Mutating a nanobody against a Campylobacterota LpdD-like protein

The target is an LpdD-like chaperone-like domain-containing protein from Campylobacterota, possibly just one domain of it.

Target sequence: MILISYGDNRCTVYLTYSYIGQDLLVIITGGDKHIGGISLTDTNGILSIKKEGHKEDIISKMVSPLIYEKTKKDTLVVCGIHLDNITKDEIDTIMENVKVCVNKFLKAIDE

Starting nanobody, numbered sequentially along the chain: QVQLQESGGGLVQAGGSLRLSCAASGNTFSSYYMGWYRQAPGKEREFVAAINSNGWAIYADSVKGRFTISRDNAKNTVYLQMNSLKPEDTAVYYCASGARRYWGQGTQVTVSS

Co-folded model of the target and the binder:
């Protein structure tokens, strides 16, 4: 199991991945980890599910199709990031940390 | 339902520039992921560029450094600035939303040498 992480304190983002055959499963977590949002991208586009009261589907919707277009592999992203009393600066930091983790992931699987 | 309207295509000399626009309407996926694809005659439709709502953009290697994707989230509009155009860029350019779920009708870009 390969773990990628980036960030500091409670804004640290973790990314792990595995293959389901030729398809990708990517799990992105932070803070109080859970399943909040799910997005699958294939040649027909994106399908997403969110748990009621969770906003992590924004991250899965953002990441899943980008990974699909760079890899041409069907990509399932599961995201669960929760911080109590999260600030706007922390939201921006987490989004940047997600981007860094995904870029590290894309580099790792390209080689 | 998502409706996509491309504009800005045309004929241009090699080395020139064009700016494509895609206006999206509707309330599905368009606010999270928008992209451009192209299809030359006799070829499969290929990915060109995409951008999400936070401004994170990715590009096909063949256009990196020459094309820039951008978006205006208030207008739900995506732009493709195409610089240093080559004859190999000649294609019908399609705007897409929801990864590959919703498509516009396409706009022709022809680059003459």
């Amino acid at each position: 199991m390969i773990l990628i992480s980036y960030g500091d304190n409670r804004c640290t983002v973790y990314l792990t991945y595995s293959y389901i055959g030729q398809d990708l499963l990517v799990i992105i977590t932070g803070g109080d980890k859970h399943i909040g949002g799910i997005s699958l991208t294939d040649t027909n586009g994106i399908l997403s599910i969110k748990k009621e009261g969770h906003k992590e589907d924004i991250i899965s919707k953002m990441v899943s199709p980008l990974i699909y277009e760079k890899t041409k592999k069907d990509t399932l992203v599961v995201c669960g990031i929760h911080l109590d009393n999260i600030t706007k600066d922390e939201i921006d930091t987490i989004m940047e940390n997600v981007k860094v983790c995904v870029n590290k992931f894309l580099k790792a699987i390209d080689e | 339902q998502v409706q996509l309207q491309e504009s800005g295509g045309g004929l241009v000399q090699a080395g020139g520039s064009l700016r494509l626009s895609c206006a999206a309407s509707g309330n599905t996926f368009s606010s999270y992921y928008m992209g451009w694809y192209r299809q030359a005659p006799g070829k499969e439709r290929e990915f060109v560029a995409a951008i999400n709502s936070n401004g994170w953009a990715i590009y096909a290697d063949s256009v990196k450094g020459r094309f820039t994707i951008s978006r205006d989230n208030a207008k739900n509009t995506v732009y493709l600035q195409m610089n240093s155009l080559k004859p190999e860029d000649t294609a019908v350019y399609y705007c897409a939303s929801g990864a590959r779920r919703y498509w516009g009708q396409g706009t022709q870009v022809t680059v003459s040498s």

Nothing here is measured: every structure and outcome comes from a prediction model.

1. Claim: the Y32A, Y33E, R100Y mutant binds better than the starting nanobody, our first reference. Agree or disagree? Result: Disagree; it is predicted to bind worse. In the reference's CDR1, Tyr32 rests against target Ile58 and Lys61, and Tyr33 against Pro65 and Leu66. In CDR3, Arg100 forms a salt bridge with target Glu69. The mutant gives up both rings and that positive charge, and has no reliable pose, so no single mutation can be blamed.

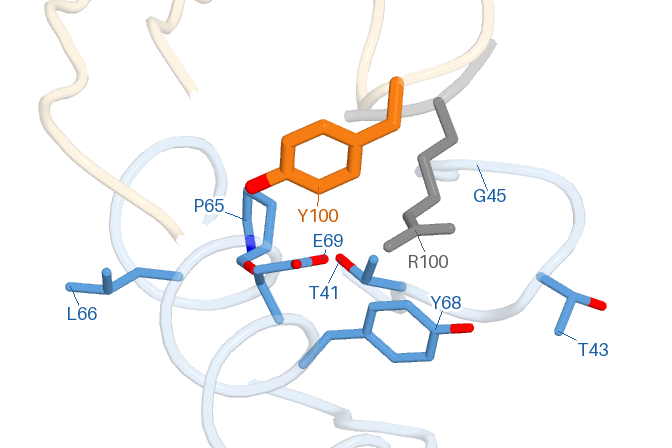
R100Y near target Tyr68 and Glu69, with the old side chain gray, the new one orange and target residues blue. Only one of the repeated predictions is pictured each time, with dashes for its possible hydrogen bonds; only those that persist from model to model count as bonds in the text.

2. Is binding gained or reduced with R100K alone? Result: Reduced, in the prediction. Arg100 lies against target Tyr68 while pairing with Glu69, close to the like-charged Lys72. Lysine keeps the charge, yet the model cannot place this mutant confidently. Arginine's flat, multi-donor guanidinium group may be what matters.

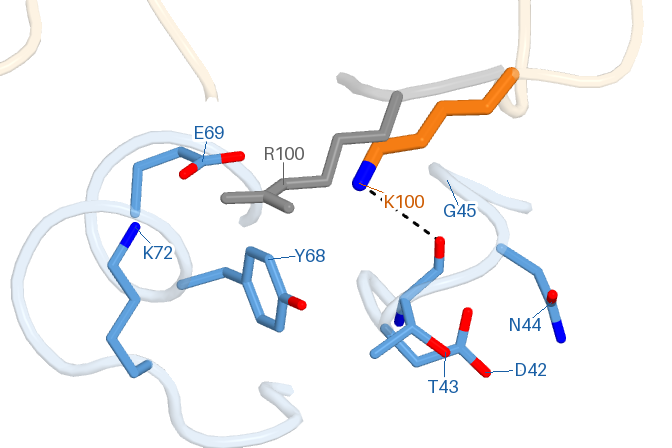
R100K with target Tyr68, Glu69 and Lys72.

3. Does the Y32A, N52S, Y59L mutant hold onto the target as well as before? Result: Yes, and it is predicted to hold even better. Ala32 gives up the tyrosine's contacts, so these appear dispensable. In CDR2, Ser52 touches target Met62 as asparagine did, and Leu59 makes a backbone hydrogen bond to target Lys70, which Tyr59 only grazed. The three mutations share the credit and enter the reference.

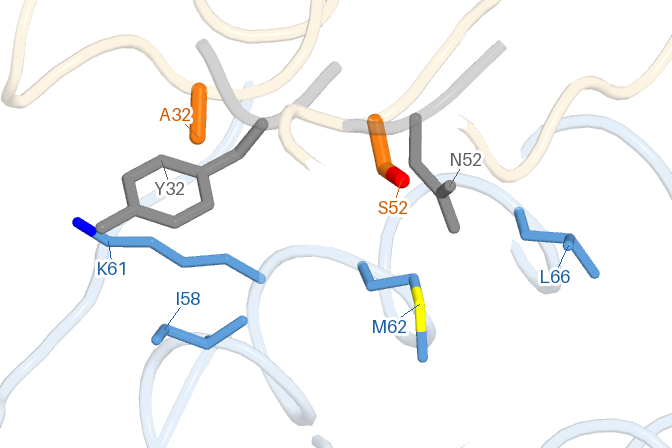
N52S and Y32A with target Ile58, Lys61 and Met62.

4. Claim: Y33R, S52D and R101D improve on the reference. Agree or disagree? Result: Disagree; predicted binding is far worse, with no dependable pose. Charges replace the side chains touching nonpolar target Pro65 and Met62, which could be costly. Aspartate also cannot donate the hydrogen bond that CDR3's Arg101 makes to the backbone of target Ile46.

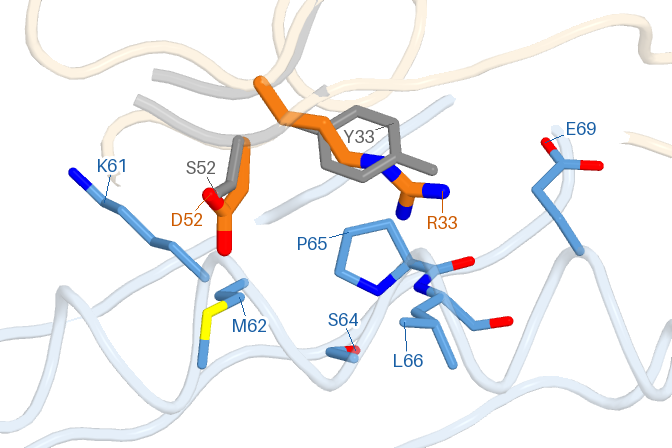
Y33R and S52D overlaid on the reference pose, near target Met62, Pro65 and Leu66.

5. Is binding gained or reduced with G98F? Result: Greatly reduced, the model predicts. Gly98 in CDR3 hydrogen-bonds backbone to backbone with target Ile46, and phenylalanine leaves no convincing complex. A bulky, rigid ring probably does not fit where the chains come so close.

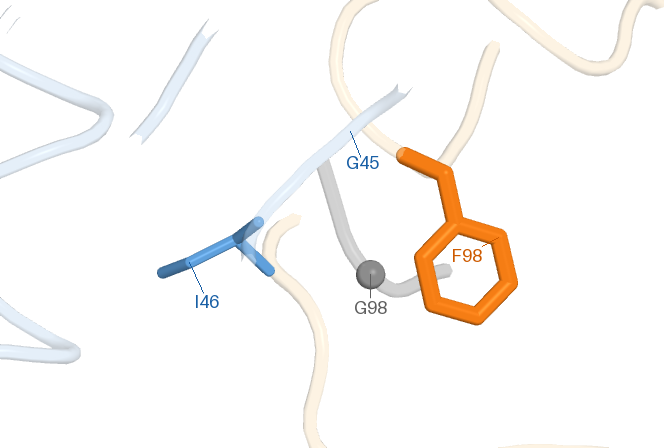
G98F beside target Gly45 and Ile46.

6. Does the Y33L, R100Q, R101Y mutant keep its grip? Result: No, its predicted hold is much weaker, and its position is uncertain. Leucine replaces the ring on target Pro65, glutamine cannot form the salt bridge to Glu69, and tyrosine replaces the arginine bonded to Ile46. Losing both CDR3 arginines is a plausible cause, though not an isolated one.

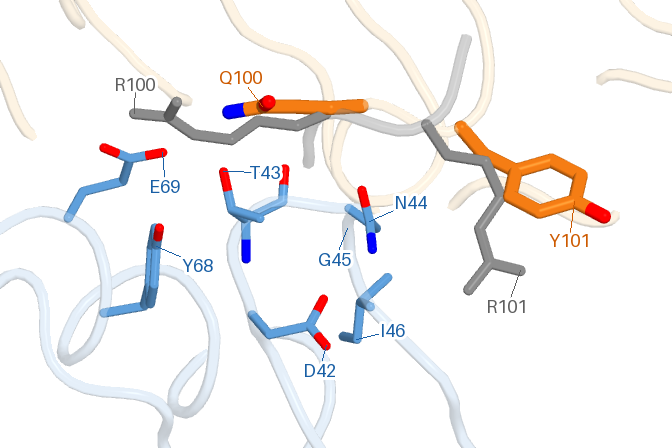
R100Q and R101Y overlaid on the reference pose, near target Ile46, Tyr68 and Glu69.

7. Claim: the S52K, G98R, R100A mutant is the better binder. Agree or disagree? Result: Disagree; it is computed to be far worse and finds no clear pose. Long cations replace small residues beside target Met62 and Ile46, while Ala100 cannot reach Glu69. Positive charge elsewhere does not seem to make up for Arg100.

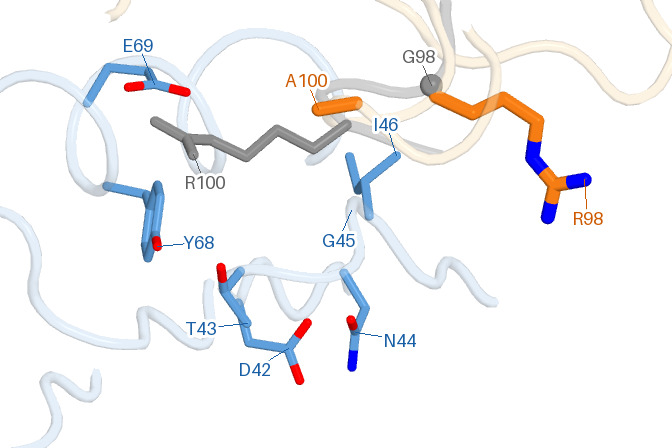
R100A and G98R overlaid on the reference pose, near target Ile46, Tyr68 and Glu69.

8. Is binding gained or reduced when R100K is made in the current reference? Result: Reduced by a large margin in the prediction. Here Arg100 touches target Thr43 as well as Tyr68 and Glu69, and lysine again yields no trustworthy pose. The position appears to need more than charge.

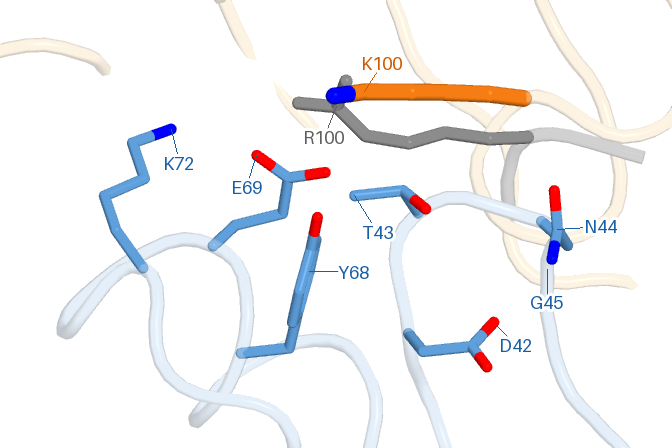
R100K with target Thr43, Tyr68 and Glu69.

9. Does the Y33H, L59Y, G98N mutant hold on as well as the reference? Result: Yes, and even better by prediction. His33 contacts target Ile46, Pro65 and Leu66, where Tyr33 was reaching only Pro65. The restored Tyr59 keeps the backbone bond to target Lys70, so that bond does not need leucine. Asn98 only brushes target Gly45 and Ile46, losing glycine's hydrogen bond, and binder Asp61 loses a salt bridge to Lys70. The smaller ring's wider contact may outweigh these losses, but it is not tested alone. All three mutations carry forward.

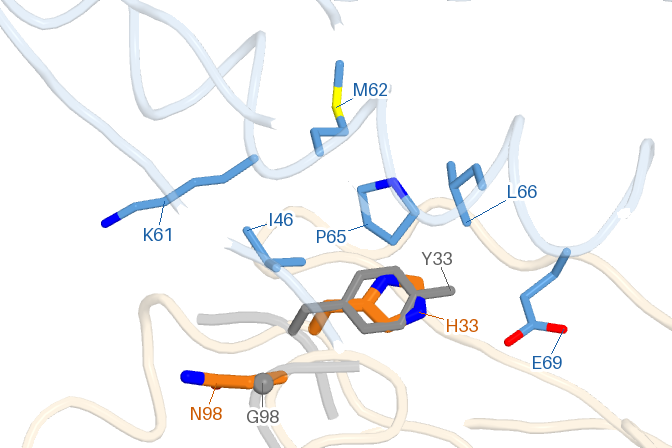
Y33H and G98N with target Ile46, Pro65 and Leu66.

10. Claim: W56E, I58Y and A99F make a stronger binder. Agree or disagree? Result: Disagree; the modelled binding is far weaker, without a settled pose. CDR2's Trp56 covers target Met62, Leu66, Lys99 and Val102, a largely greasy patch ill suited to glutamate. The new rings may also crowd the places where binder Ile58 meets target Leu66 and Lys70, and binder Ala99 meets target Gly45 and Ile46.

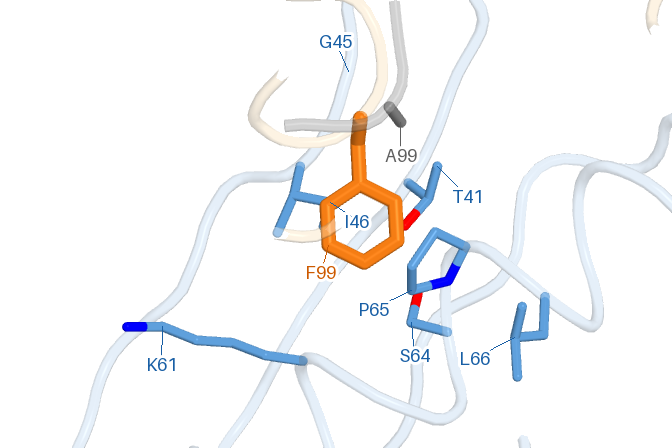
A99F overlaid on the reference pose, near target Gly45, Ile46 and Pro65.

11. Is binding gained or reduced with R100G? Result: Reduced, as modelled. The nanobody still docks, but Gly100 merely grazes target Asn44, and the contacts with Thr43, Tyr68 and Glu69 vanish. Binder Asn98 gains a backbone hydrogen bond with target Ile46, apparently too little to repay the lost salt bridge and packing.

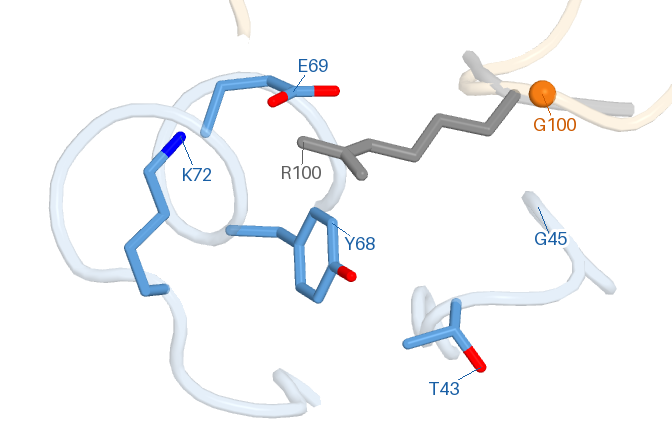
R100G with target Thr43, Tyr68 and Glu69.

12. Does the H33F, W56Q, I58Y mutant hold on as well as before? Result: No, it is expected to hold far less well, and no reliable pose emerges. Phenylalanine swaps in a larger ring against target Ile46, Pro65 and Leu66, while glutamine lacks tryptophan's broad nonpolar face. As in mutant 10, Trp56 and binder Ile58 change together, so their effects cannot be separated.

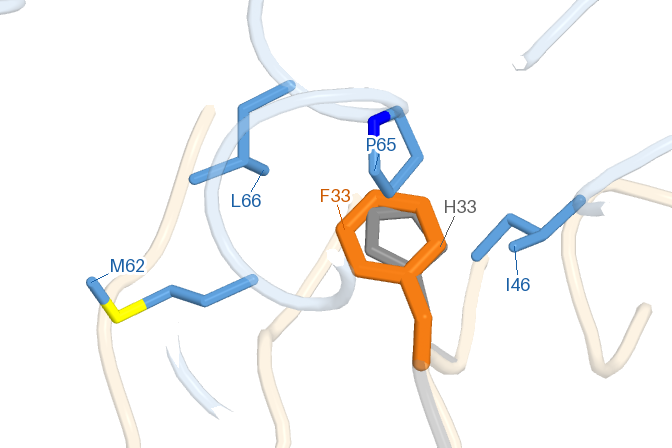
H33F overlaid on the reference pose, near target Ile46, Pro65 and Leu66.

13. Claim: N98Q improves on the reference. Agree or disagree? Result: Disagree; predicted binding is about equal. Both amides only skim target Gly45 and Ile46, so the extra methylene seems to add nothing. Asn98 stays.

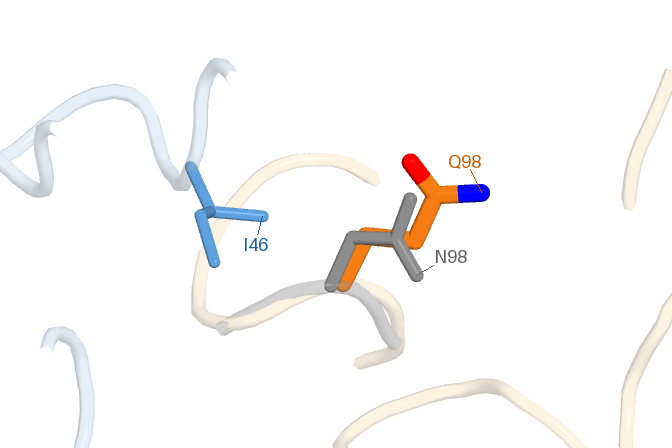
N98Q beside target Ile46.

14. Is binding gained or reduced with S52N, which restores the original residue? Result: Gained, according to the model. Either side chain touches target Met62, but the surroundings shift. Binder Trp56 reaches target Val63, Asp61 regains its salt bridge to Lys70, and Asn98 hydrogen-bonds to the Ile46 backbone. Meanwhile, binder Ile58 slips off target Lys70, and Arg100 off Thr43 and Tyr68. The benefit may come from this overall reseating. Asn52 joins the reference.

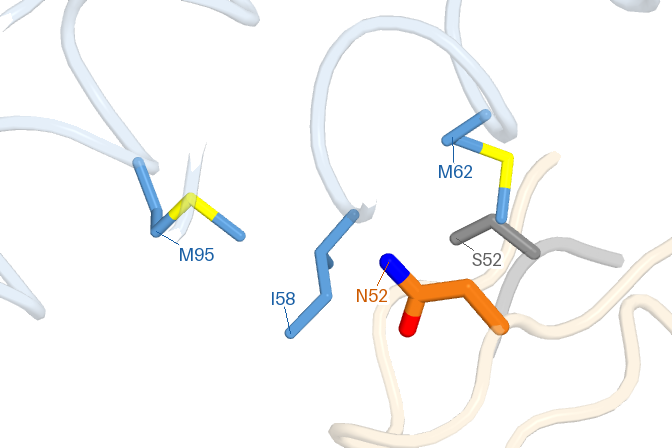
S52N with target Ile58, Met62 and Met95.

15. Does the N54Y mutant hold on as well as the reference? Result: Yes, and its predicted hold is better still. Asn54 in CDR2 hardly reaches target Ile58 and Met95, whereas Tyr54 packs against Met62 and Met95. Aromatic rings pair well with methionine, which likely explains the gain. Binder His33, Ile58 and Ala99 pick up target Leu66, Lys70 and Gly45 respectively, although Trp56 leaves Met62 and Val63, and Arg101 stops packing against Asn44. Tyr54 is kept.

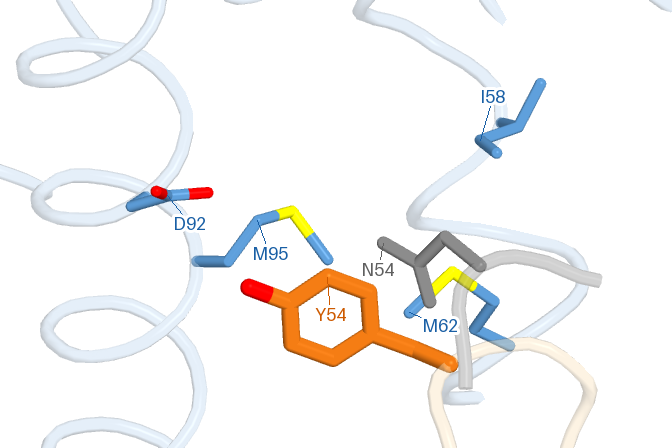
N54Y with target Ile58, Met62 and Met95.

16. Claim: the R101G mutant is a better binder than the reference. Agree or disagree? Result: Disagree; it is predicted to be far worse. Arg101 hydrogen-bonds to the backbone of target Asn44 and Ile46, while glycine only brushes Asn44 and Gly45. Binder Ala99 also loses contact with Gly45, suggesting that the arginine anchors this stretch of CDR3.

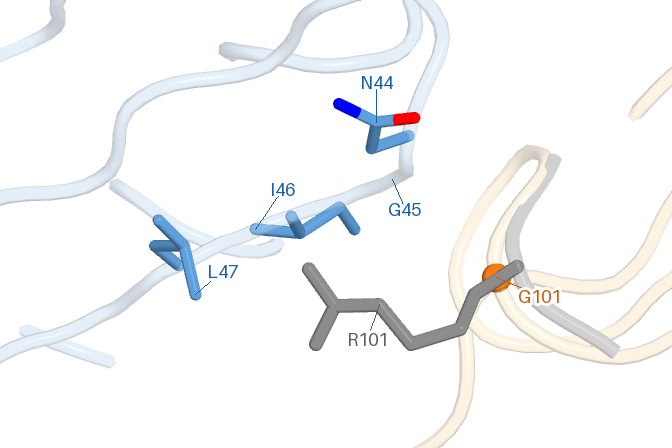
R101G with target Asn44, Gly45 and Ile46.

The best design is mutant 15, which differs from the start by Y32A, Y33H, N54Y and G98N. It is predicted to bind far better than the starting nanobody, with moderate confidence in the modelled interface.

Final sequence: QVQLQESGGGLVQAGGSLRLSCAASGNTFSSAHMGWYRQAPGKEREFVAAINSYGWAIYADSVKGRFTISRDNAKNTVYLQMNSLKPEDTAVYYCASNARRYWGQGTQVTVSS

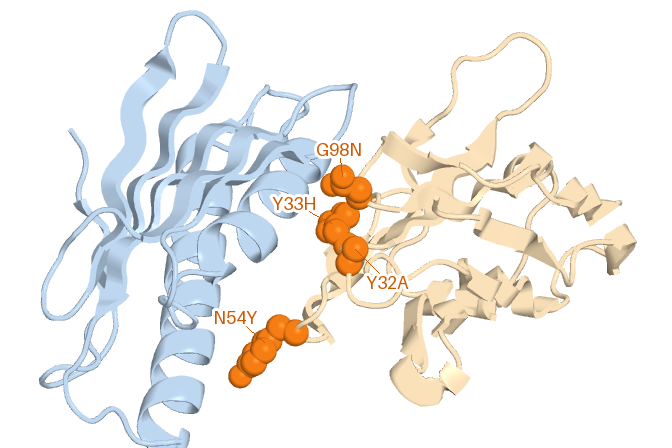
The final complex, with the target pale blue, the nanobody pale orange and side chains that differ from the start as orange spheres.

So what does this target want? The predictions favor two CDR3 arginines: Arg100 to pair with target Glu69 and lie against Tyr68, and Arg101 to bond with the backbone at Asn44 and Ile46. On the target's helical face, they favor Tyr54 against Met62 and Met95, and Asn52 over serine, with Asn52 finally hydrogen-bonding to the Met62 backbone.

The best design also sets His33 against target Ile46, Pro65 and Leu66, Trp56 against Leu66, Lys99 and Val102, and binder Ile58 against Leu66 and Lys70, though these positions change only in combinations. The unmutated framework residues Tyr37 and Phe47 flank target Glu69, while binder Tyr59 and Asp61 engage Lys70. Position 32 can do without its ring, and position 98 accepts glycine or an amide.

The predictions argue against replacing either arginine, even with lysine at 100, and against phenylalanine at 98. More tentatively, they discourage charges at 33 and 52, polar replacements for Trp56, and bulky rings at 58 and 99.